# Designing a minibinder against a YbgC/FadM family thioesterase

The target is a YbgC/FadM family acyl-CoA thioesterase from Gammaproteobacteria.

Target sequence: MAMTSSSISTYLNNQPGNPMTANNANTNPTSSFNYRVYYEHTDSGGVVYHSRYLNFFERGRTDWLRERNIIQSDLQQDHNIVYAVTLANLSFKKPARMDDALTVTCQMTKIKRASVEFYQEMYNQHKVLLATVYIKAACLKADTFTVMALPKQLKEDLIK

Starting binder: MKIEKETFKNDDGDDVLRLKMTYPKYIIYPQFTFKLDGGLDVSEENIPDEGAPVPPFILEKKLELFKF

Modelled complex:
């Protein structure tokens, strides 16, 4: 099932870097993952490209899923399921640089019939906040890329 | 595909670039906000018609092209 036509209004009203549901009372736990910046991530001056922040955040979501025994390649191969990002609100606050030891957090903030939402933060080794992202990922049939409901078992695995 | 561009200042004085990318079955609204303190806020949402395939999320390529 496709996103509703009202998503335009939601997009225009979202505040980048400030997710509405980032209330930690009675919420899912936050995981943290560590990644080092290497020159492959940076320009000639050692500054990480903004596009590479998306890759670090994606690793954080992938590792969050792995902690719950959710292996995305198995979902695709065995169950015809892929997750696809359908909304991202990013805030780039400070640069990441060569040799930084990044901490990327990941917290599932909402689960719906056919989608999941995540809030993620990125810190350097000095605990300086570098960037944030709010992500909405839809559950799709891998062969058609059309929206499908989260199967019961997958939904149970996500809330563990 | 049709691309429309709008630039303006928001209430905080930040420069905003908003794009409307129209495809046969969906519209994508990327937005880039260049904060006065040097920060950058980026938003994108993919809005397909009901039952249509969800378009690929292409924000990474846009960030690479603009190199900010």

All structures and outcomes here are computed predictions, with no binding measurements behind them.

## Candidate 1

Q: Binder R18 and P30 have no lasting target contact, E44 pairs backbones with target A88, and helical E60 forms a salt bridge with target R52 and a hydrogen bond with N55. What follows from R18->K, P30->L, E44->Q and E60->D?

A: The modelled interaction gets much stronger, and this becomes the baseline. Q44 keeps the backbone pairing, while D60 only grazes target S51 and L54. In a shifted pose, K18 and L30 brush the target's S9–L12 stretch and binder Y29 packs against target L12. Engaging this stretch may outweigh the lost salt bridge, though no mutation can be credited alone.

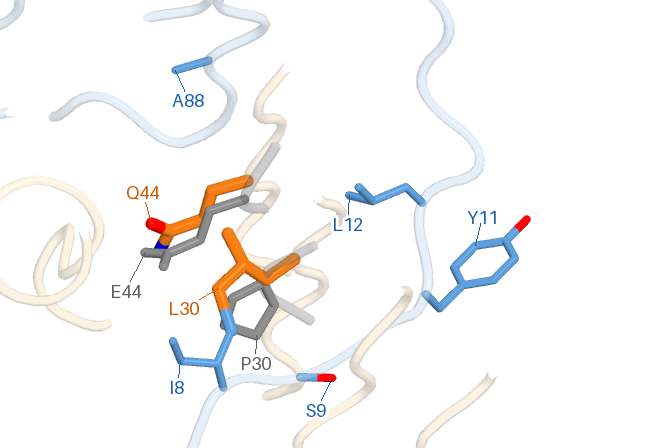
E44->Q and P30->L with target I8, S9, Y11, L12 and A88; old side chains are gray, new ones orange and target residues blue. Each close-up shows one of several predicted models, with close polar atoms joined by dashes; the text goes by what most predictions agree on, which may be fewer bonds.

## Candidate 2

Q: E4, on the binder's first strand, has no stable target contact. What does E4->Q do?

A: Computed binding holds level, so the baseline stays. The pose moves, but Q4 finds no partner either, suggesting that this charge matters little.

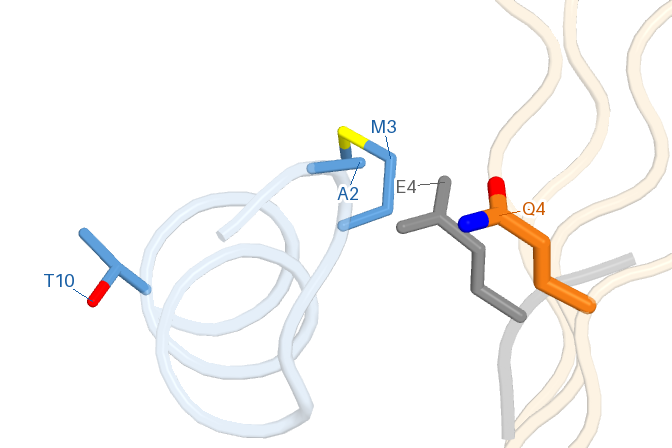
E4->Q with target A2, M3 and T10.

## Candidate 3

Q: Binder M21, on the second strand, makes no consistent contact with the target. How does M21->F fare?

A: There is no predicted gain or loss, and the mutation is dropped. The ring does not engage the target, and binder Y29 slips off target L12 without apparent cost.

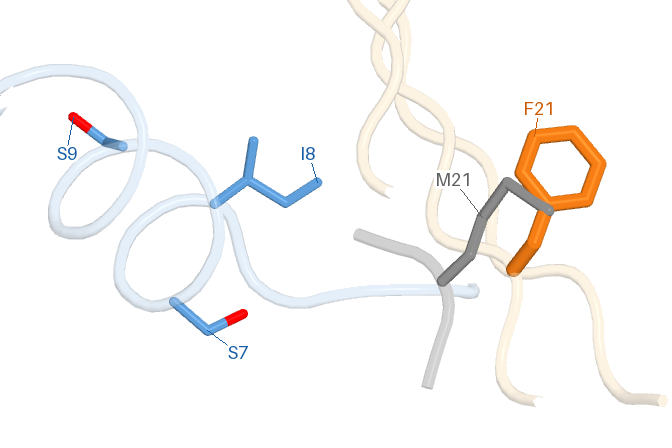
M21->F with target S7, I8 and S9.

## Candidate 4

Q: Binder F57, in a loop, rests against target V85 and A88. What happens with F57->Y?

A: The candidate is predicted to bind about as well as the baseline, which stands. Y57 covers the same residues, so the ring probably does the work and the hydroxyl adds little.

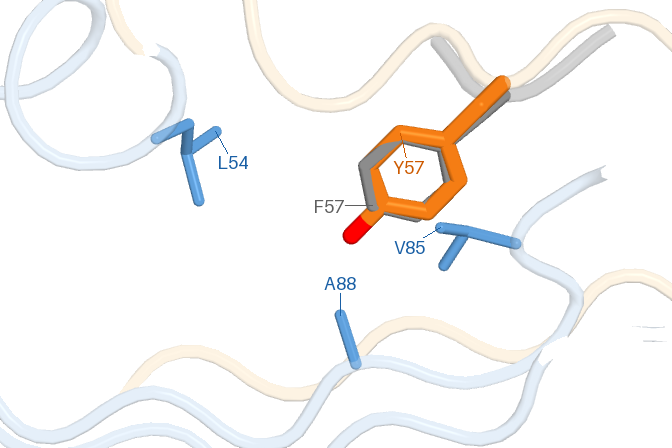
F57->Y with target L54, V85 and A88.

## Candidate 5

Q: Binder K5, on the first strand, has no regular target partner. What is the effect of K5->R?

A: The modelled interaction is essentially unchanged, and K5 stays. Arginine keeps the charge and likewise finds no partner. Binder L63 loses its packing on target L54 as the pose shifts.

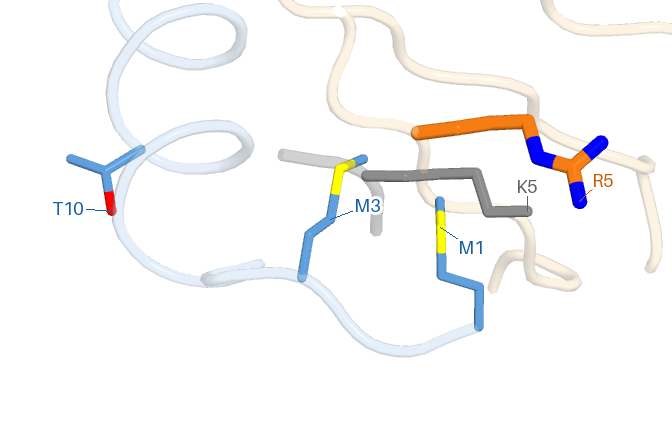
K5->R with target M1, M3 and T10.

## Candidate 6

Q: Binder L17 lies on the second strand without lasting target contact. What comes of L17->A?

A: The mutation is computed to be neutral and is not kept. A17 makes no stable contact either, so the leucine's bulk seems unnecessary for the interface.

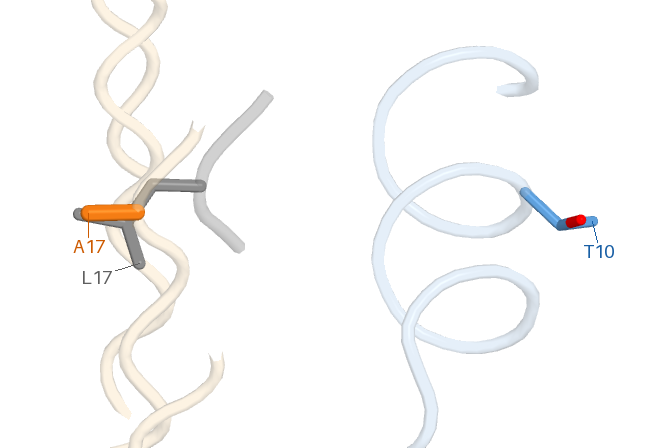
L17->A with target T10.

## Candidate 7

Q: Binder P53 packs against target F145, loop against loop. How does P53->A compare?

A: Predicted binding is about the same, leaving the baseline in place. A53 still meets F145, suggesting that a small nonpolar side chain suffices. Binder Y29 again loses target L12.

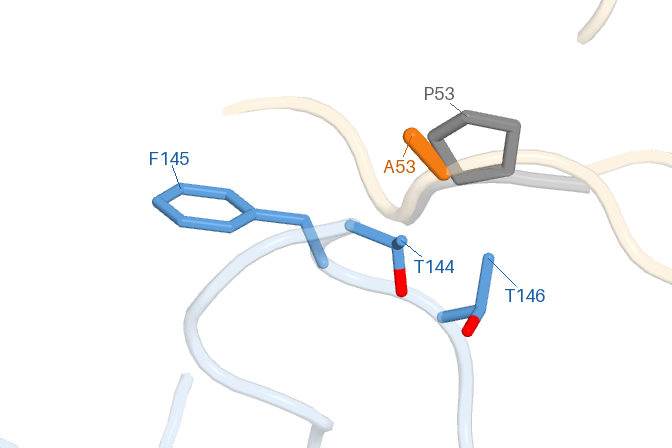
P53->A with target T144, F145 and T146.

## Candidate 8

Q: On the binder's fourth strand, L40 packs on target F92 and pairs with its backbone, while E45 lies against target L87. What do L40->P and E45->T do together?

A: The predicted loss is large, and both are discarded. The model cannot place the binder reliably, so new contacts are unknown. Proline lacks a backbone NH and fits strands poorly, which could disrupt the pairing, but E45->T may also contribute.

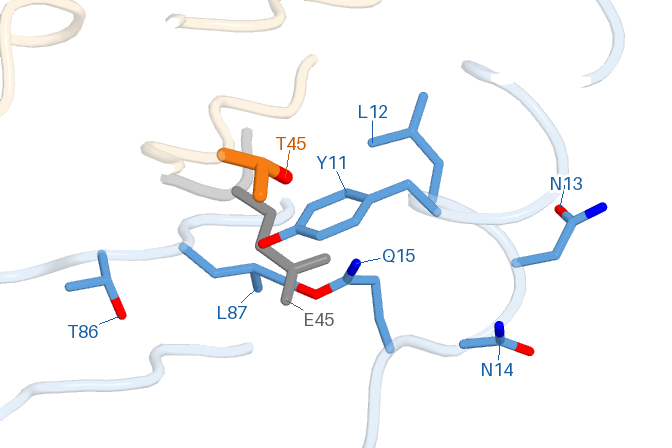
E45->T with target Y11–Q15, T86 and L87.

## Candidate 9

Q: Binder V42 pairs backbones with target L90 and packs on L90 and F92, while M21 has no stable contact. What results from M21->L and V42->I?

A: Computed binding stays level, and neither is adopted. I42 keeps valine's contacts, as suits another branched, strand-friendly residue, and L21 gains none. Binder K18 adds a hydrogen bond to target S9, perhaps offsetting packing lost by binder L59 and L63.

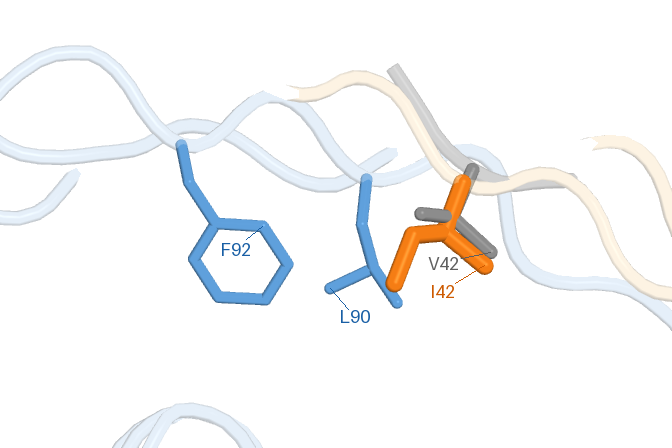
V42->I with target L90 and F92.

## Candidate 10

Q: Binder L19 and F32, on the second and third strands, lack consistent target contacts. What about L19->H with F32->V?

A: The pair is computed to be neutral, so the baseline remains. Neither new side chain engages the target, which probably explains the tolerance.

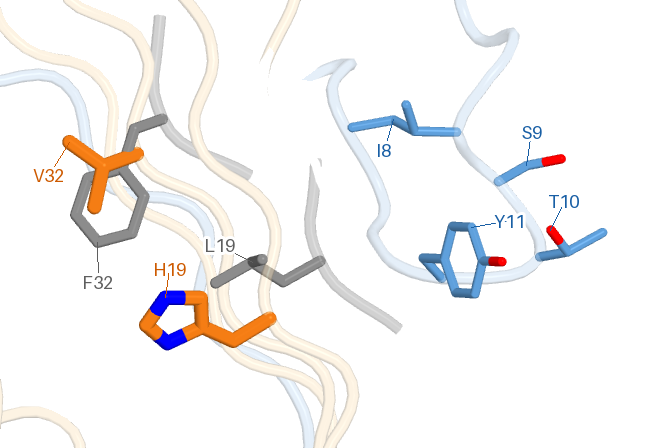
L19->H and F32->V with target I8, S9, T10 and Y11.

## Candidate 11

Q: Binder P53 touches target F145, and helical K62 has no lasting contact. What follows from P53->H and K62->R?

A: The modelled interaction gets weaker, and the baseline holds. H53 keeps F145 and adds a hydrogen bond to the backbone of target T144, while R62 gains nothing, so these contacts do not explain the loss. Since alanine is tolerated at 53, histidine's bulk or polarity is a likelier cause than losing proline, but R62 cannot be excluded.

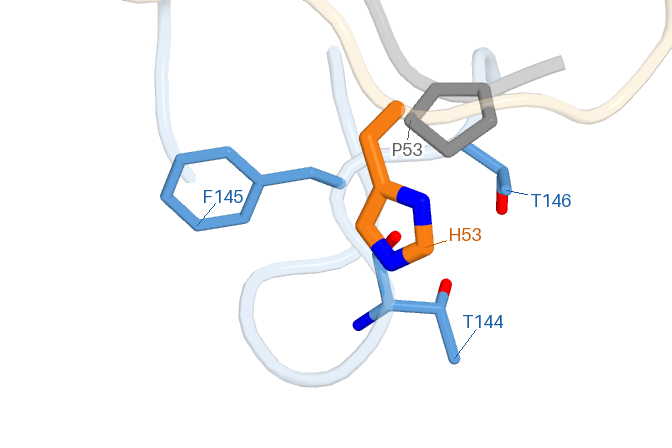
P53->H with target T144, F145 and T146.

## Candidate 12

Q: Binder Y29, on the third strand, packs against target Y11 and L12. How does Y29->W fare?

A: There is no clear predicted change, and tyrosine stays. W29 holds no stable contact, and binder L63 and F68 lose packing on target L54 and H50, respectively. New contacts from binder E64 to target Y49 and the S51 backbone may compensate.

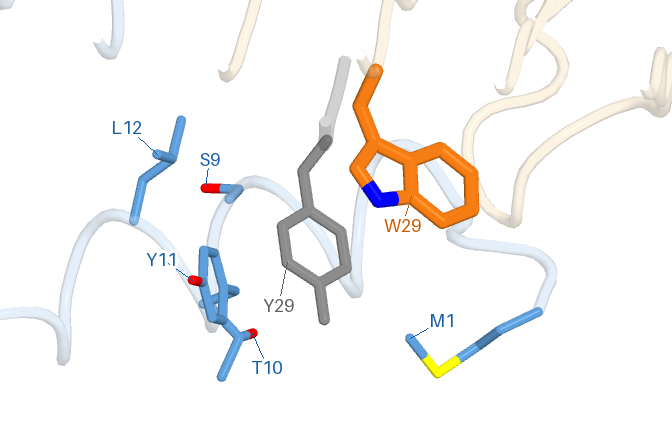
Y29->W with target M1, S9, T10, Y11 and L12.

## Candidate 13

Q: Binder G51, in a loop, grazes target T146, and terminal F68 packs on target H50. What do G51->P and F68->N do?

A: The candidate is predicted to bind worse and is set aside. P51 still grazes T146, and N68 trades ring packing for a hydrogen bond to H50. Binder Y29 gains target M3, while binder L59 loses target L90. Either the missing ring or a stiffer loop could be responsible.

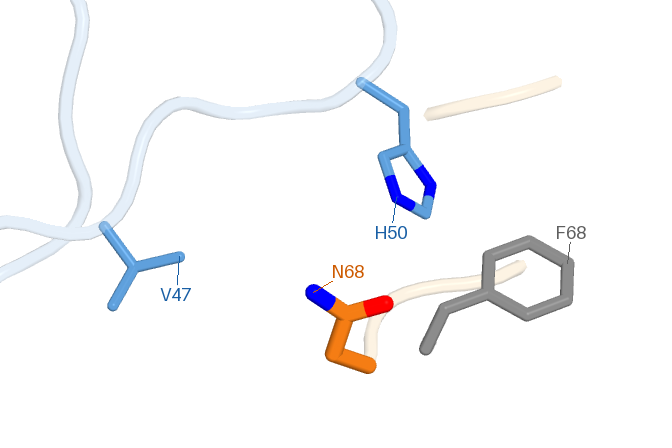
F68->N with target V47 and H50.

## Candidate 14

Q: On the binder's third strand, I27 has no stable contact and Q31 just brushes target L12. What happens with I27->V and Q31->K?

A: Computed binding goes up, making this the new baseline. K31 packs on L12 and hydrogen-bonds to its backbone, while V27 remains unengaged. Binder N46 gains packing on target T86, and binder L59 loses target L90. Lysine's long carbon chain and terminal amine plausibly suit L12, though its effect is not isolated.

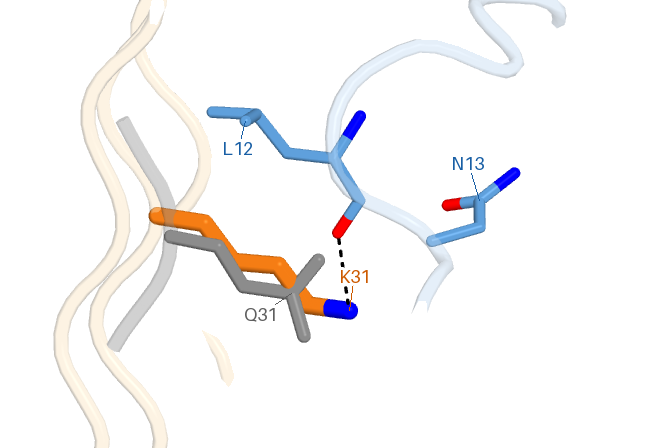
Q31->K with target L12 and N13.

## Candidate 15

Q: Binder E6, on the first strand, lightly touches target S5 and I8, and E45 packs on target L87. What comes of E6->K and E45->D?

A: The modelled interaction gets far weaker, so neither is kept. K6 hydrogen-bonds to target N13, and D45 still meets L87. Binder K18 exchanges its hydrogen bonds to target S9 and N13 for contacts with L12 and N14, and binder Y29 loses target L12. The charge reversal may unsettle this region, or the shorter aspartate may weaken the pairing strand.

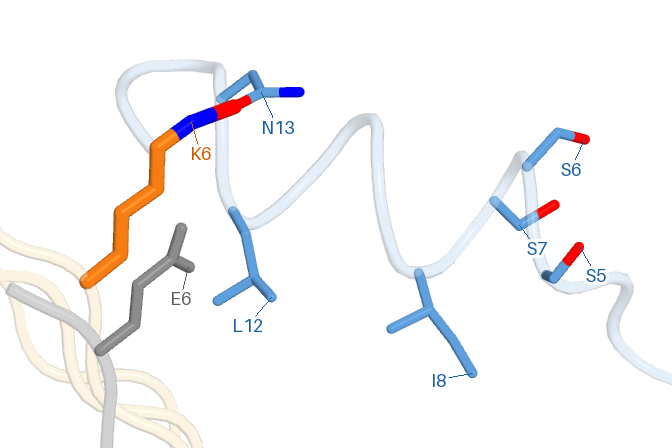
E6->K with target S5–I8, L12 and N13.

## Candidate 16

Q: Binder F8, on the first strand, has no lasting contact, while Q44 pairs backbones with target A88. What is the effect of F8->M and Q44->N?

A: The pair is computed to be strongly unfavorable and is rejected. No dependable binding position emerges. Asparagine favors strands less than glutamine or glutamate, and F8 may support the binder's fold, but these possibilities cannot be separated.

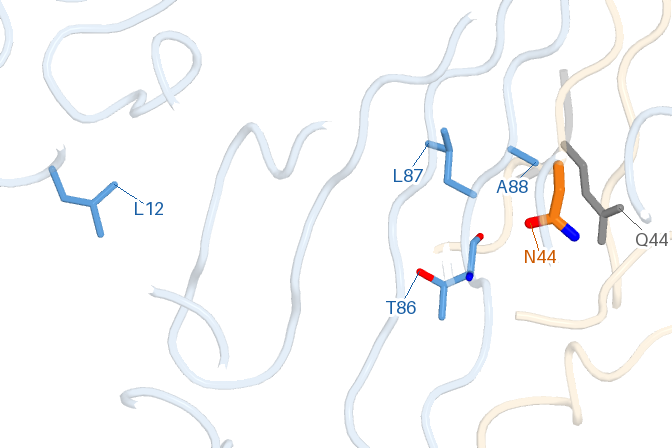
Q44->N with target L12, T86, L87 and A88.

## Candidate 17

Q: In the baseline, binder Y29 lies against target Y11 and L12. What does Y29->V do?

A: Computed binding goes down, and Y29 is retained. V29 makes no stable contact, and binder K18 loses hydrogen bonds to target S9, Y11 and N13, although binder N46 gains one to target V85. Tryptophan also loses the direct packing, without penalty on the earlier baseline, so a large ring may matter more for supporting nearby contacts.

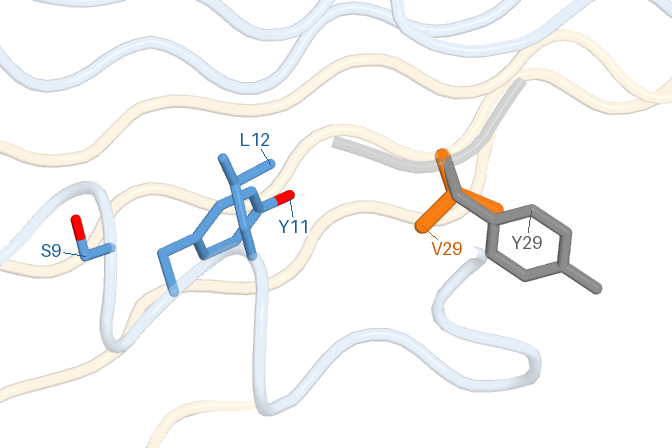
Y29->V with target S9, Y11 and L12.

## Candidate 18

Q: Binder I58, in the loop before the helix, has no consistent target contact. What results from I58->T?

A: The result is a predicted gain, and T58 joins the baseline. It makes no stable contact itself, but binder F57 adds packing on target T86 and L87, and binder L59 on target L54. Binder N46 loses its packing on target T86. The smaller, polar side chain may let its neighbors settle closer.

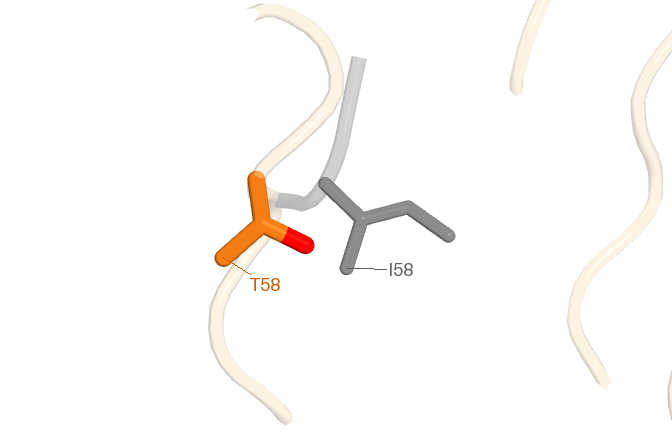
I58->T, with no target residue near enough to be drawn.

## The resulting design

Candidate 18 is the best overall, carrying R18->K, I27->V, P30->L, Q31->K, E44->Q, I58->T and E60->D. It is predicted to bind far better than the starting design, with a confidently modelled interface.

Final binder: MKIEKETFKNDDGDDVLKLKMTYPKYVIYLKFTFKLDGGLDVSQENIPDEGAPVPPFTLDKKLELFKF

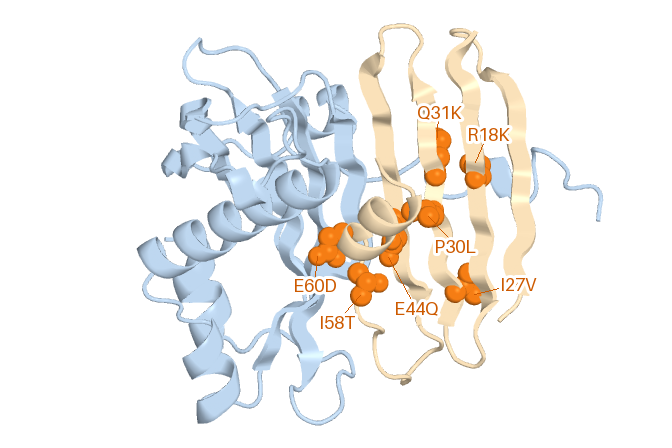
The whole final complex, with the target pale blue, the binder pale orange and side chains that differ from the start as orange spheres.

## What this target wants

The predictions favor a binder strand that pairs with the target's T86–F92 strand through positions 40, 42, 44 and 46. Suitable side chains are leucine at 40, valine or isoleucine at 42, glutamine at 44 and glutamate at 45, with D41 and S43 hydrogen-bonding to target S91 and N89.

Nonpolar packing surrounds this pairing. Binder 57 takes phenylalanine or tyrosine against target V85–A88, and 53 takes proline or alanine against target F145, beside binder V54 on target L140. Binder L59, L63 and F68 cover the target's H50–L54 helix, with threonine preferred over isoleucine at 58. The starting salt bridge from binder E60 appears dispensable.

At the target's I8–L12 stretch, the favored design uses binder K18 to bond to the backbone, with K31 and an aromatic residue at 29 against target L12.

The predictions disfavor valine at 29. They also argue against proline or shortened side chains in the pairing strand, lysine at 6, histidine at 53 and losing the ring at 68, although each of these appears only alongside another mutation.